Biochemist: The target is the helix-turn-helix domain of a bacteriophage CI repressor from Enterobacterales.

Its sequence is: MEFNQGAKAAIERMVEAYGVKTKLALCEALGVTASALSNRQVRDSFPAEYVLKCALDTGASLRWLTYGQGEMFEQNVITAPSALSVPSKKLLGRQLHDGDTLLLDKEFLPENIKDPIVITDGNTHYIGTQTYNEIYDGTWLINIDGNISIREIVRIPGNKVNISDLKHSFDCALNELNAIAKILMKCTLE

The starting 66-residue minibinder is: SRRLRVPAKYMNQDPPVGQQVIAALVRRFNQSRDQDLRARIVQLMSRILPEEGIQDVRRQAKEIAQ

Structure prediction before any mutation:
């Protein structure tokens, strides 16, 4: 009997996935008695229902928990084809506040986006890139004297930019502009 | 009430321990009326079942929710 394929191996992987140190702590996490867990191991009765609960509780891969194959928290289906982990910030009071990291489908992101970030301003979500080669015309997340805002930028002669919103515009030198991210998408709930 | 079923043709997992995992997923789906839990279970099944199997499961899950 392969050590990595039986009930004992699955129990050991579940201990690791819950981040606990003992089978007793595993029993507490699973909500089962120590005798119930021990019986599964003694009889080599694969604990499919415990594995399922562990996957739901911890996010550990069912394939890894069941077979010991692949990564504990990386799945080929999730990481390879469709989703990216994207940091999120809330724009409130001209300041950025940390939000939760988001999992976004690549299909919602601009192609070849680097260092993506989500900015939430009320009911509007912006997706931008924190990596850019140069400042060019478009919508940008900028910092002006400690005040953070989303503004339209237009390059003008003399290494200057025009910075505008709905009500105001002004010029400044390009080298005085503190750009945080280029905005690529705007999503408003409708 | 209607219950989720996975046809035997999709239960032929290699290695065979996967059949026990699919059976546990089906039992947990059928024991719960919590739609968020059911959606999580269907998502887990999508990592194990072949394409035709998961399409059938999704169709059944919609019918059961109605």
């Amino acid at each position: 009997m392969e050590f990595n394929q039986g009930a004992k191996a699955a129990i050991e992987r579940m201990v690791e996935a819950y981040g606990v140190k003992t089978k007793l702590a595993l029993c507490e996490a699973l909500g089962v008695t120590a005798s119930a867990l021990s019986n599964r191991q003694v009889r080599d009765s694969f604990p499919a229902e415990y594995v399922l609960k562990c996957a739901l509780d911890t996010g550990a891969s069912l394939r890894w928990l069941t077979y010991g194959q692949g990564e504990m928290f990386e799945q080929n289906v999730i990481t390879a084809p469709s989703a990216l982990s994207v940091p999120s910030k809330k724009l409130l009071g001209r300041q950025l506040h940390d939000g939760d990291t988001l999992l976004l489908d690549k299909e919602f992101l601009p192609e070849n986006i680097k260092d993506p970030i989500v900015i939430t301003d009320g009911n509007t979500h912006y997706i931008g890139t924190q990596t850019y080669n140069e400042i060019y015309d478009g919508t940008w997340l900028i910092n002006i004297d400690g005040n953070i805002s989303i503004r339209e930028i237009v390059r003008i002669p003399g290494n200057k930019v025009n910075i505008s919103d709905l009500k105001h515009s002004f010029d400044c030198a390009l080298n005085e502009l503190n750009a945080i991210a280029k905005i690529l998408m705007k999503c408003t709930l409708e | 009430s209607r219950r989720l079923r996975v046809p035997a043709k999709y239960m032929n997992q290699d290695p065979p321990v996967g059949q026990q995992v699919i059976a546990a997923l089906v039992r947990r789906f059928n024991q719960s009326r919590d739609q968020d839990l059911r959606a999580r279970i269907v998502q887990l099944m999508s990592r194990i079942l072949p394409e035709e199997g998961i399409q059938d499961v999704r169709r059944q899950a919609k019918e059961i929710a109605q």

What is the site like?

Structural biologist: It is mostly helical and hydrophobic, with target F46, A48, L52, A55, L56 and L62 alongside E49, S61, R63, T66 and Y67. All structures and binding outcomes here are computed, and none comes from an experiment.

Biochemist: With the start as the baseline, what does binder mutation A24Q do?

Structural biologist: It scores below the baseline. Binder A24, in helix 1, rests against target A48. Glutamine may crowd that spot, but the variant has no reliable pose to inspect.

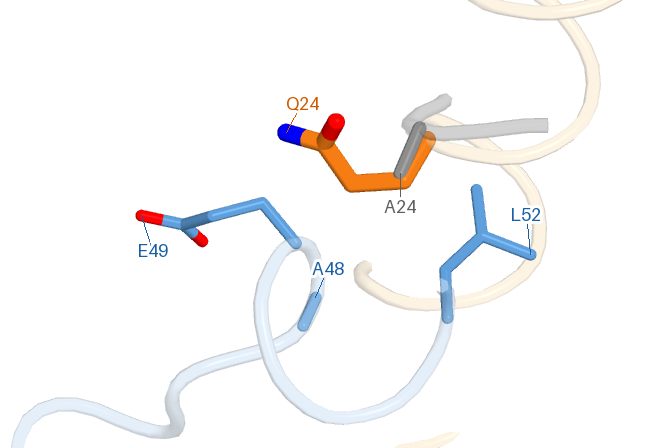
Binder A24Q near target A48, E49 and L52, with the old side chain gray, the new one orange and target residues blue. The close-ups each come from a single predicted structure, whose polar contacts are dashed; the text goes by what most predictions agree on, which may be fewer bonds.

Biochemist: And P15L with A24M?

Structural biologist: Computed binding goes down. Binder P15, in a loop, lies against target Y67, so both mutations alter contacting residues. The new placement is uncertain, and neither can be blamed alone.

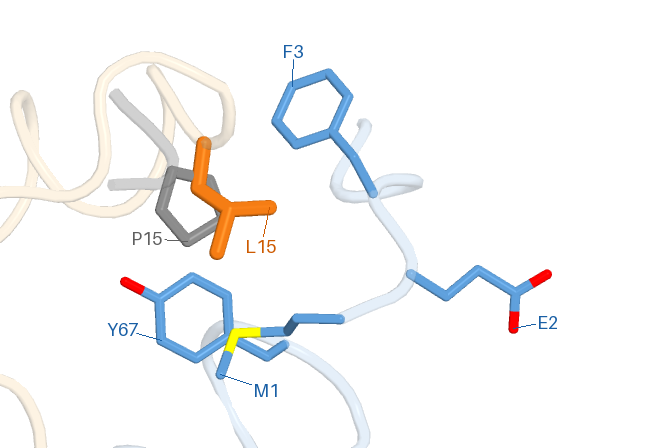
Binder P15L near target M1, E2, F3 and Y67.

Biochemist: What about V21A?

Structural biologist: Predicted affinity decreases sharply. Binder V21, in helix 1, nestles among target F46, L62 and T66. No convincing pose emerges with alanine, which probably leaves that space underfilled.

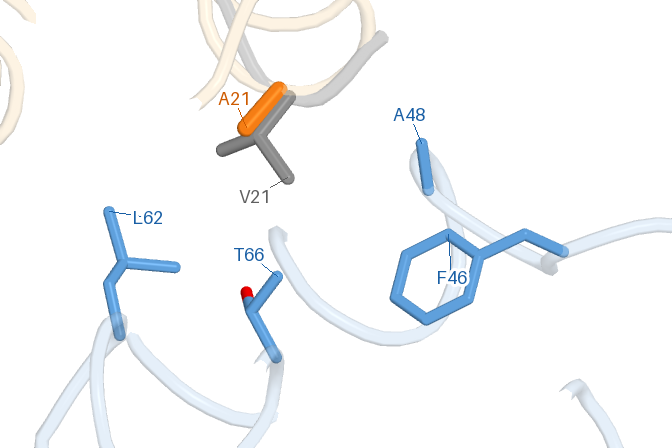
Binder V21A, overlaid on the baseline pose, with target F46, A48, L62 and T66.

Biochemist: How does R28H fare?

Structural biologist: It is predicted to diminish binding. Binder R28 reaches from helix 1 to target L52. Histidine may lack the reach of arginine's flexible stem, though the variant cannot be placed reliably.

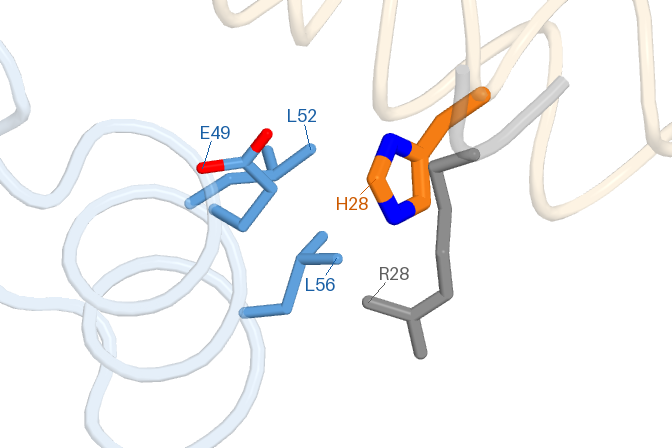
Binder R28H near target E49, L52 and L56.

Biochemist: And A24K?

Structural biologist: It scores far below the baseline, without a dependable pose. Every longer replacement for binder A24 so far accompanies a loss, suggesting little room beside target A48.

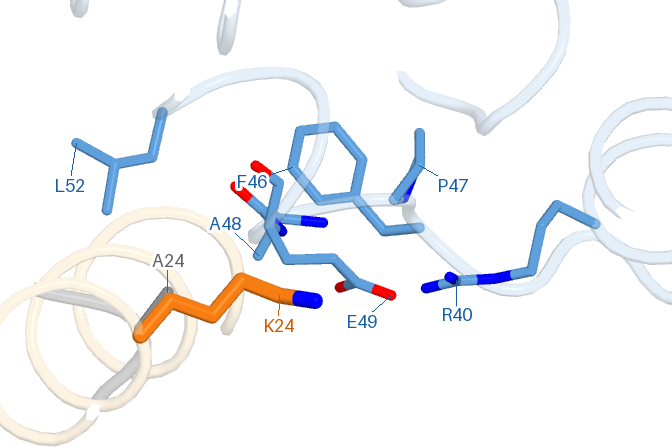
Binder A24K, overlaid on the baseline pose, near target F46, A48, E49 and L52.

Biochemist: What happens with Q20Y and L44M together?

Structural biologist: Computed binding holds about level, so neither is kept. In helix 1, binder Q20 grazes target F46 and A48, whereas tyrosine meets target M1, E2 and F3. Binder P16 and V17 also pick up target F3. In helix 2, methionine at 44 keeps target L56 but trades L62 for A55. The added contacts bring no net benefit.

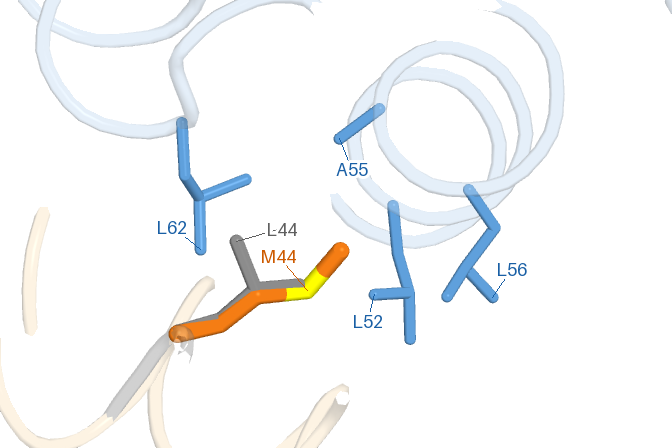
Binder L44M near target L52, A55, L56 and L62, with the old binder overlaid on the new pose.

Biochemist: What does R40M do?

Structural biologist: Predicted affinity decreases. Binder R40, in helix 2, leans on target L56 and hydrogen-bonds to its backbone. Methionine's side chain cannot donate that bond, a plausible cause, although its pose is uncertain.

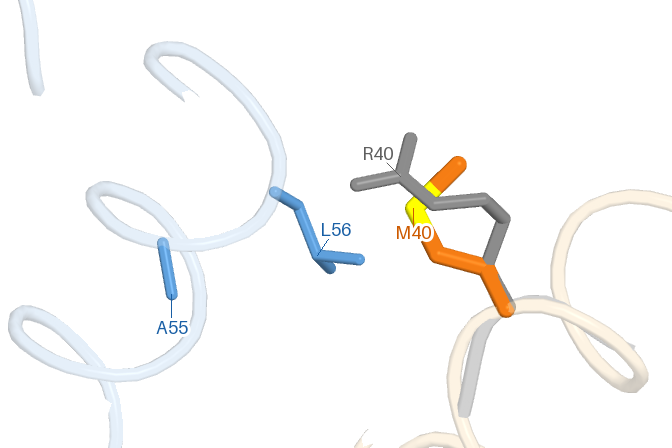
Binder R40M, overlaid on the baseline pose, with target A55 and L56.

Biochemist: And R47E?

Structural biologist: Computed binding goes up greatly, making this variant the baseline. Binder R47, in helix 2, has no stable target contact. Glutamate hydrogen-bonds to target S61 and the backbone of L62 and R63, and rests against L62, while its own backbone bonds to target R63. A carboxylate accepts bonds from hydroxyl and backbone NH groups, which likely explains the gain. Elsewhere, binder I48 gains contact with target Y67, while binder G18 loses its backbone bond to that tyrosine.

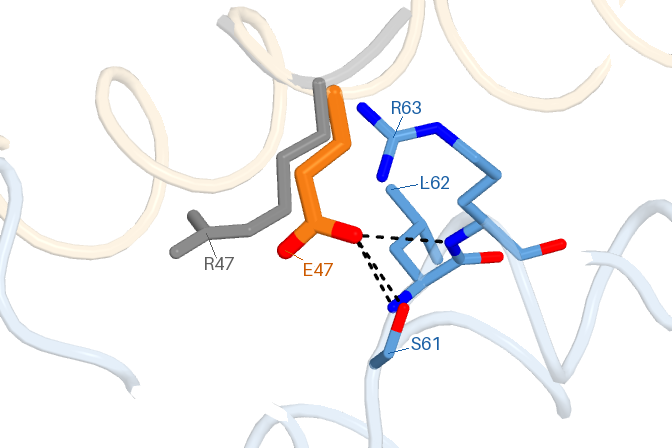
Binder R47E near target S61, L62 and R63, with the old binder overlaid on the new pose.

Biochemist: What about Q43R?

Structural biologist: It scores about level with the baseline and is dropped. Binder Q43, in helix 2, only brushes target I78, and arginine finds no lasting partner, so the position seems peripheral.

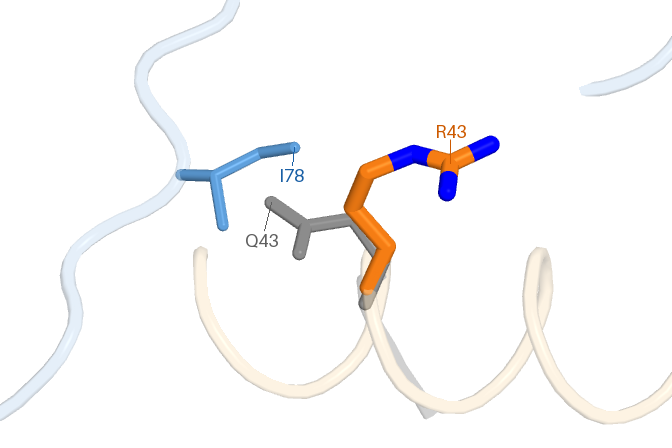
Binder Q43R near target I78.

Biochemist: And L44M without Q20Y?

Structural biologist: Predicted affinity is essentially unchanged, so leucine stays. Both side chains touch target L56 and L62, with methionine exchanging A55 for L52. Either hydrophobic shape appears acceptable.

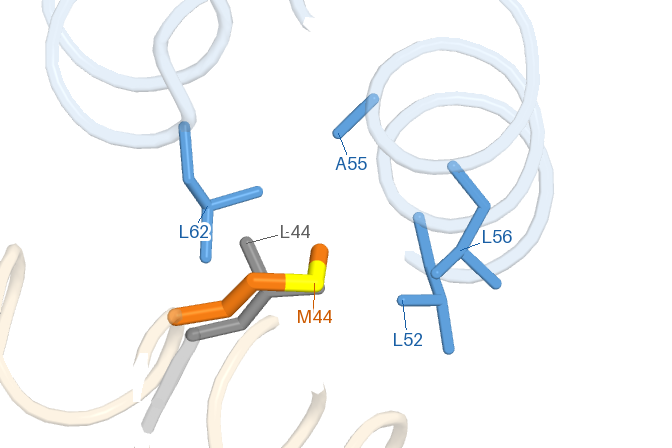
Binder L44M among target L52, A55, L56 and L62.

Biochemist: How does L25F compare?

Structural biologist: It scores below the baseline. Binder L25, in helix 1, contacts target L52, and phenylalanine adds target L62. Those contacts do not explain the loss, though the ring may be too bulky.

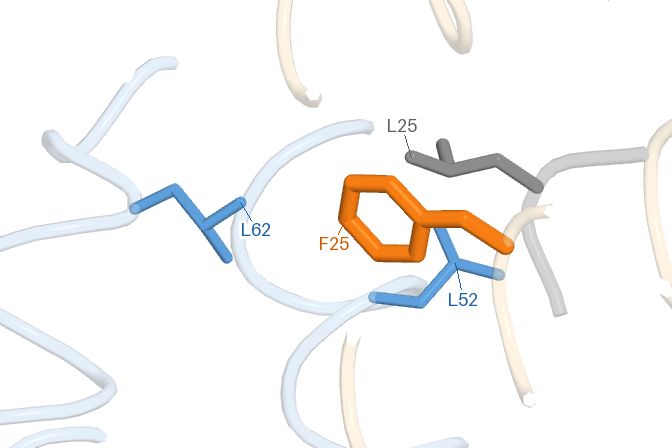
Binder L25F near target L52 and L62.

Biochemist: What does Q20F do?

Structural biologist: Computed binding hardly moves, and glutamine stays. Like tyrosine, phenylalanine reaches target M1, E2 and F3, and binder P16 and V17 again meet F3. Covering the target's N-terminus apparently adds little.

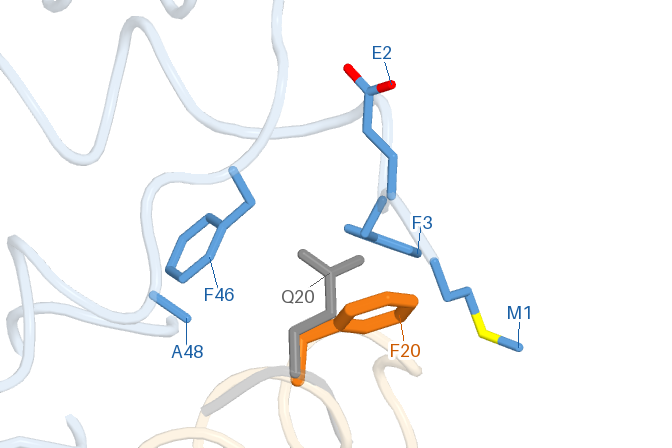
Binder Q20F with target M1, E2, F3, F46 and A48.

Biochemist: And V17L with I48F?

Structural biologist: The pair is predicted to diminish binding. In helix 1, leucine at 17 keeps target F46 and adds Y67. In helix 2, phenylalanine at 48 keeps target L62 and Y67 and adds R63 and T66. Binder G18 regains its bond to target Y67, and binder L25 reaches target L62. The richer contacts do not account for the decline, and neither mutation is isolated.

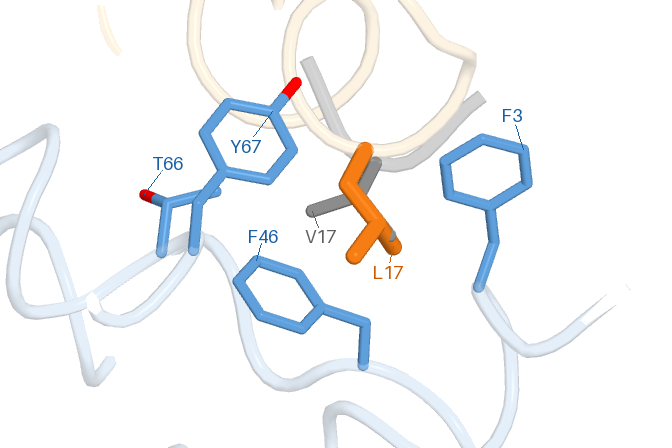
Binder V17L near target F3, F46, T66 and Y67.

Biochemist: What about P15D with K62R?

Structural biologist: Predicted affinity increases, and both enter the baseline. Aspartate at binder position 15 keeps proline's contact with target Y67 and adds a hydrogen bond to it. Binder position 62, in helix 3, has no persistent target contact before or after. The pose shifts, and binder I48 loses target Y67. The new bond is a plausible contributor, but the mutations' effects cannot be separated.

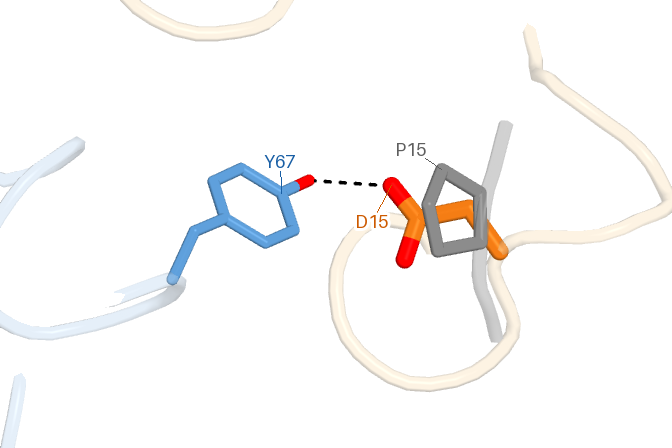
Binder P15D beside target Y67, with the old binder overlaid on the new pose.

Biochemist: How does L25S fare?

Structural biologist: It is predicted to boost binding and joins the baseline. Serine only skims target L52, where leucine sits against it, but binder I41 now meets target L56 and binder I48 regains target Y67. Less bulk may let helix 2 settle against the target, which would also fit the L25F result.

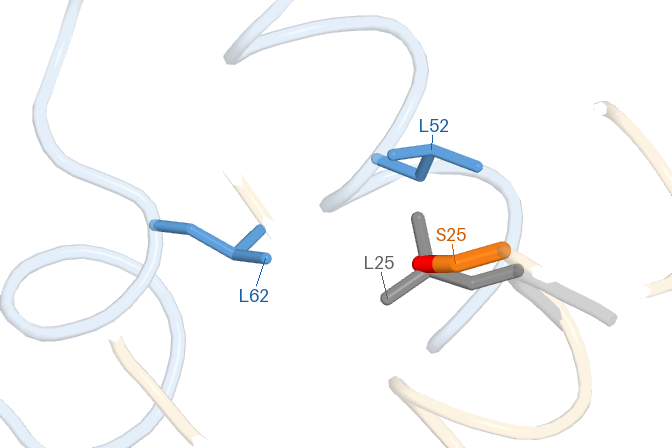
Binder L25S near target L52 and L62.

Biochemist: And V17I?

Structural biologist: Computed binding stays about the same, so valine remains. Either residue touches target F46. Binder E47 also comes near the like-charged target E74, with no evident net cost.

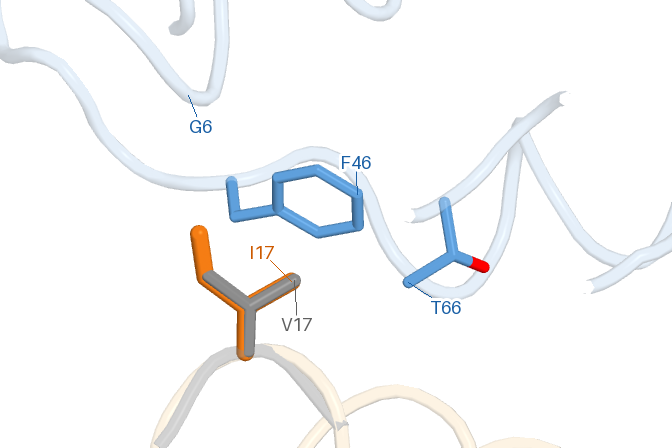
Binder V17I near target G6, F46 and T66, with the old binder overlaid on the new pose.

Biochemist: Which design is best overall?

Structural biologist: The variant carrying P15D, L25S, R47E and K62R scores far above the start and has a confidently predicted interface.

Its sequence is: SRRLRVPAKYMNQDDPVGQQVIAASVRRFNQSRDQDLRARIVQLMSEILPEEGIQDVRRQAREIAQ

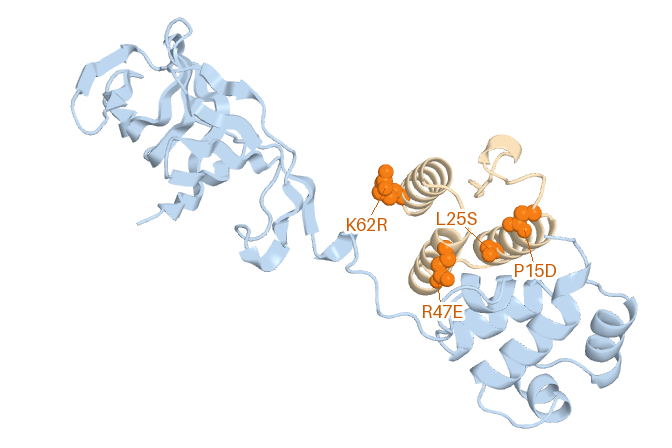
The final complex, with the target pale blue, the binder pale orange and side chains that differ from the start as orange spheres.

Biochemist: So what does this target want from a binder?

Structural biologist: The predictions favor a hydrophobic center flanked by hydrogen bonds. On binder helix 1, that means valine or isoleucine at 17 against target F46, valine at 21 among target F46, A48, L62 and T66, a small alanine at 24, and arginine at 28 over target L52. Position 25 does better with serine than with leucine or phenylalanine.

On helix 2, binder L37 and I41 cover target L56, leucine or methionine at 44 spans target L56 and L62, and binder I48 meets target L62 and Y67. The clearest gain comes from glutamate at binder 47, facing target S61 and the neighboring backbone. The predictions also favor binder R40 bonded to the backbone of target L56 and, less certainly, binder D15 bonded to target Y67.

They disfavor shrinking binder V21, adding bulk at 24 or 25, the mutations R28H and R40M, and enlarging 17 and 48 together. Extra contact alone, as with aromatic rings at binder 20, need not raise predicted affinity.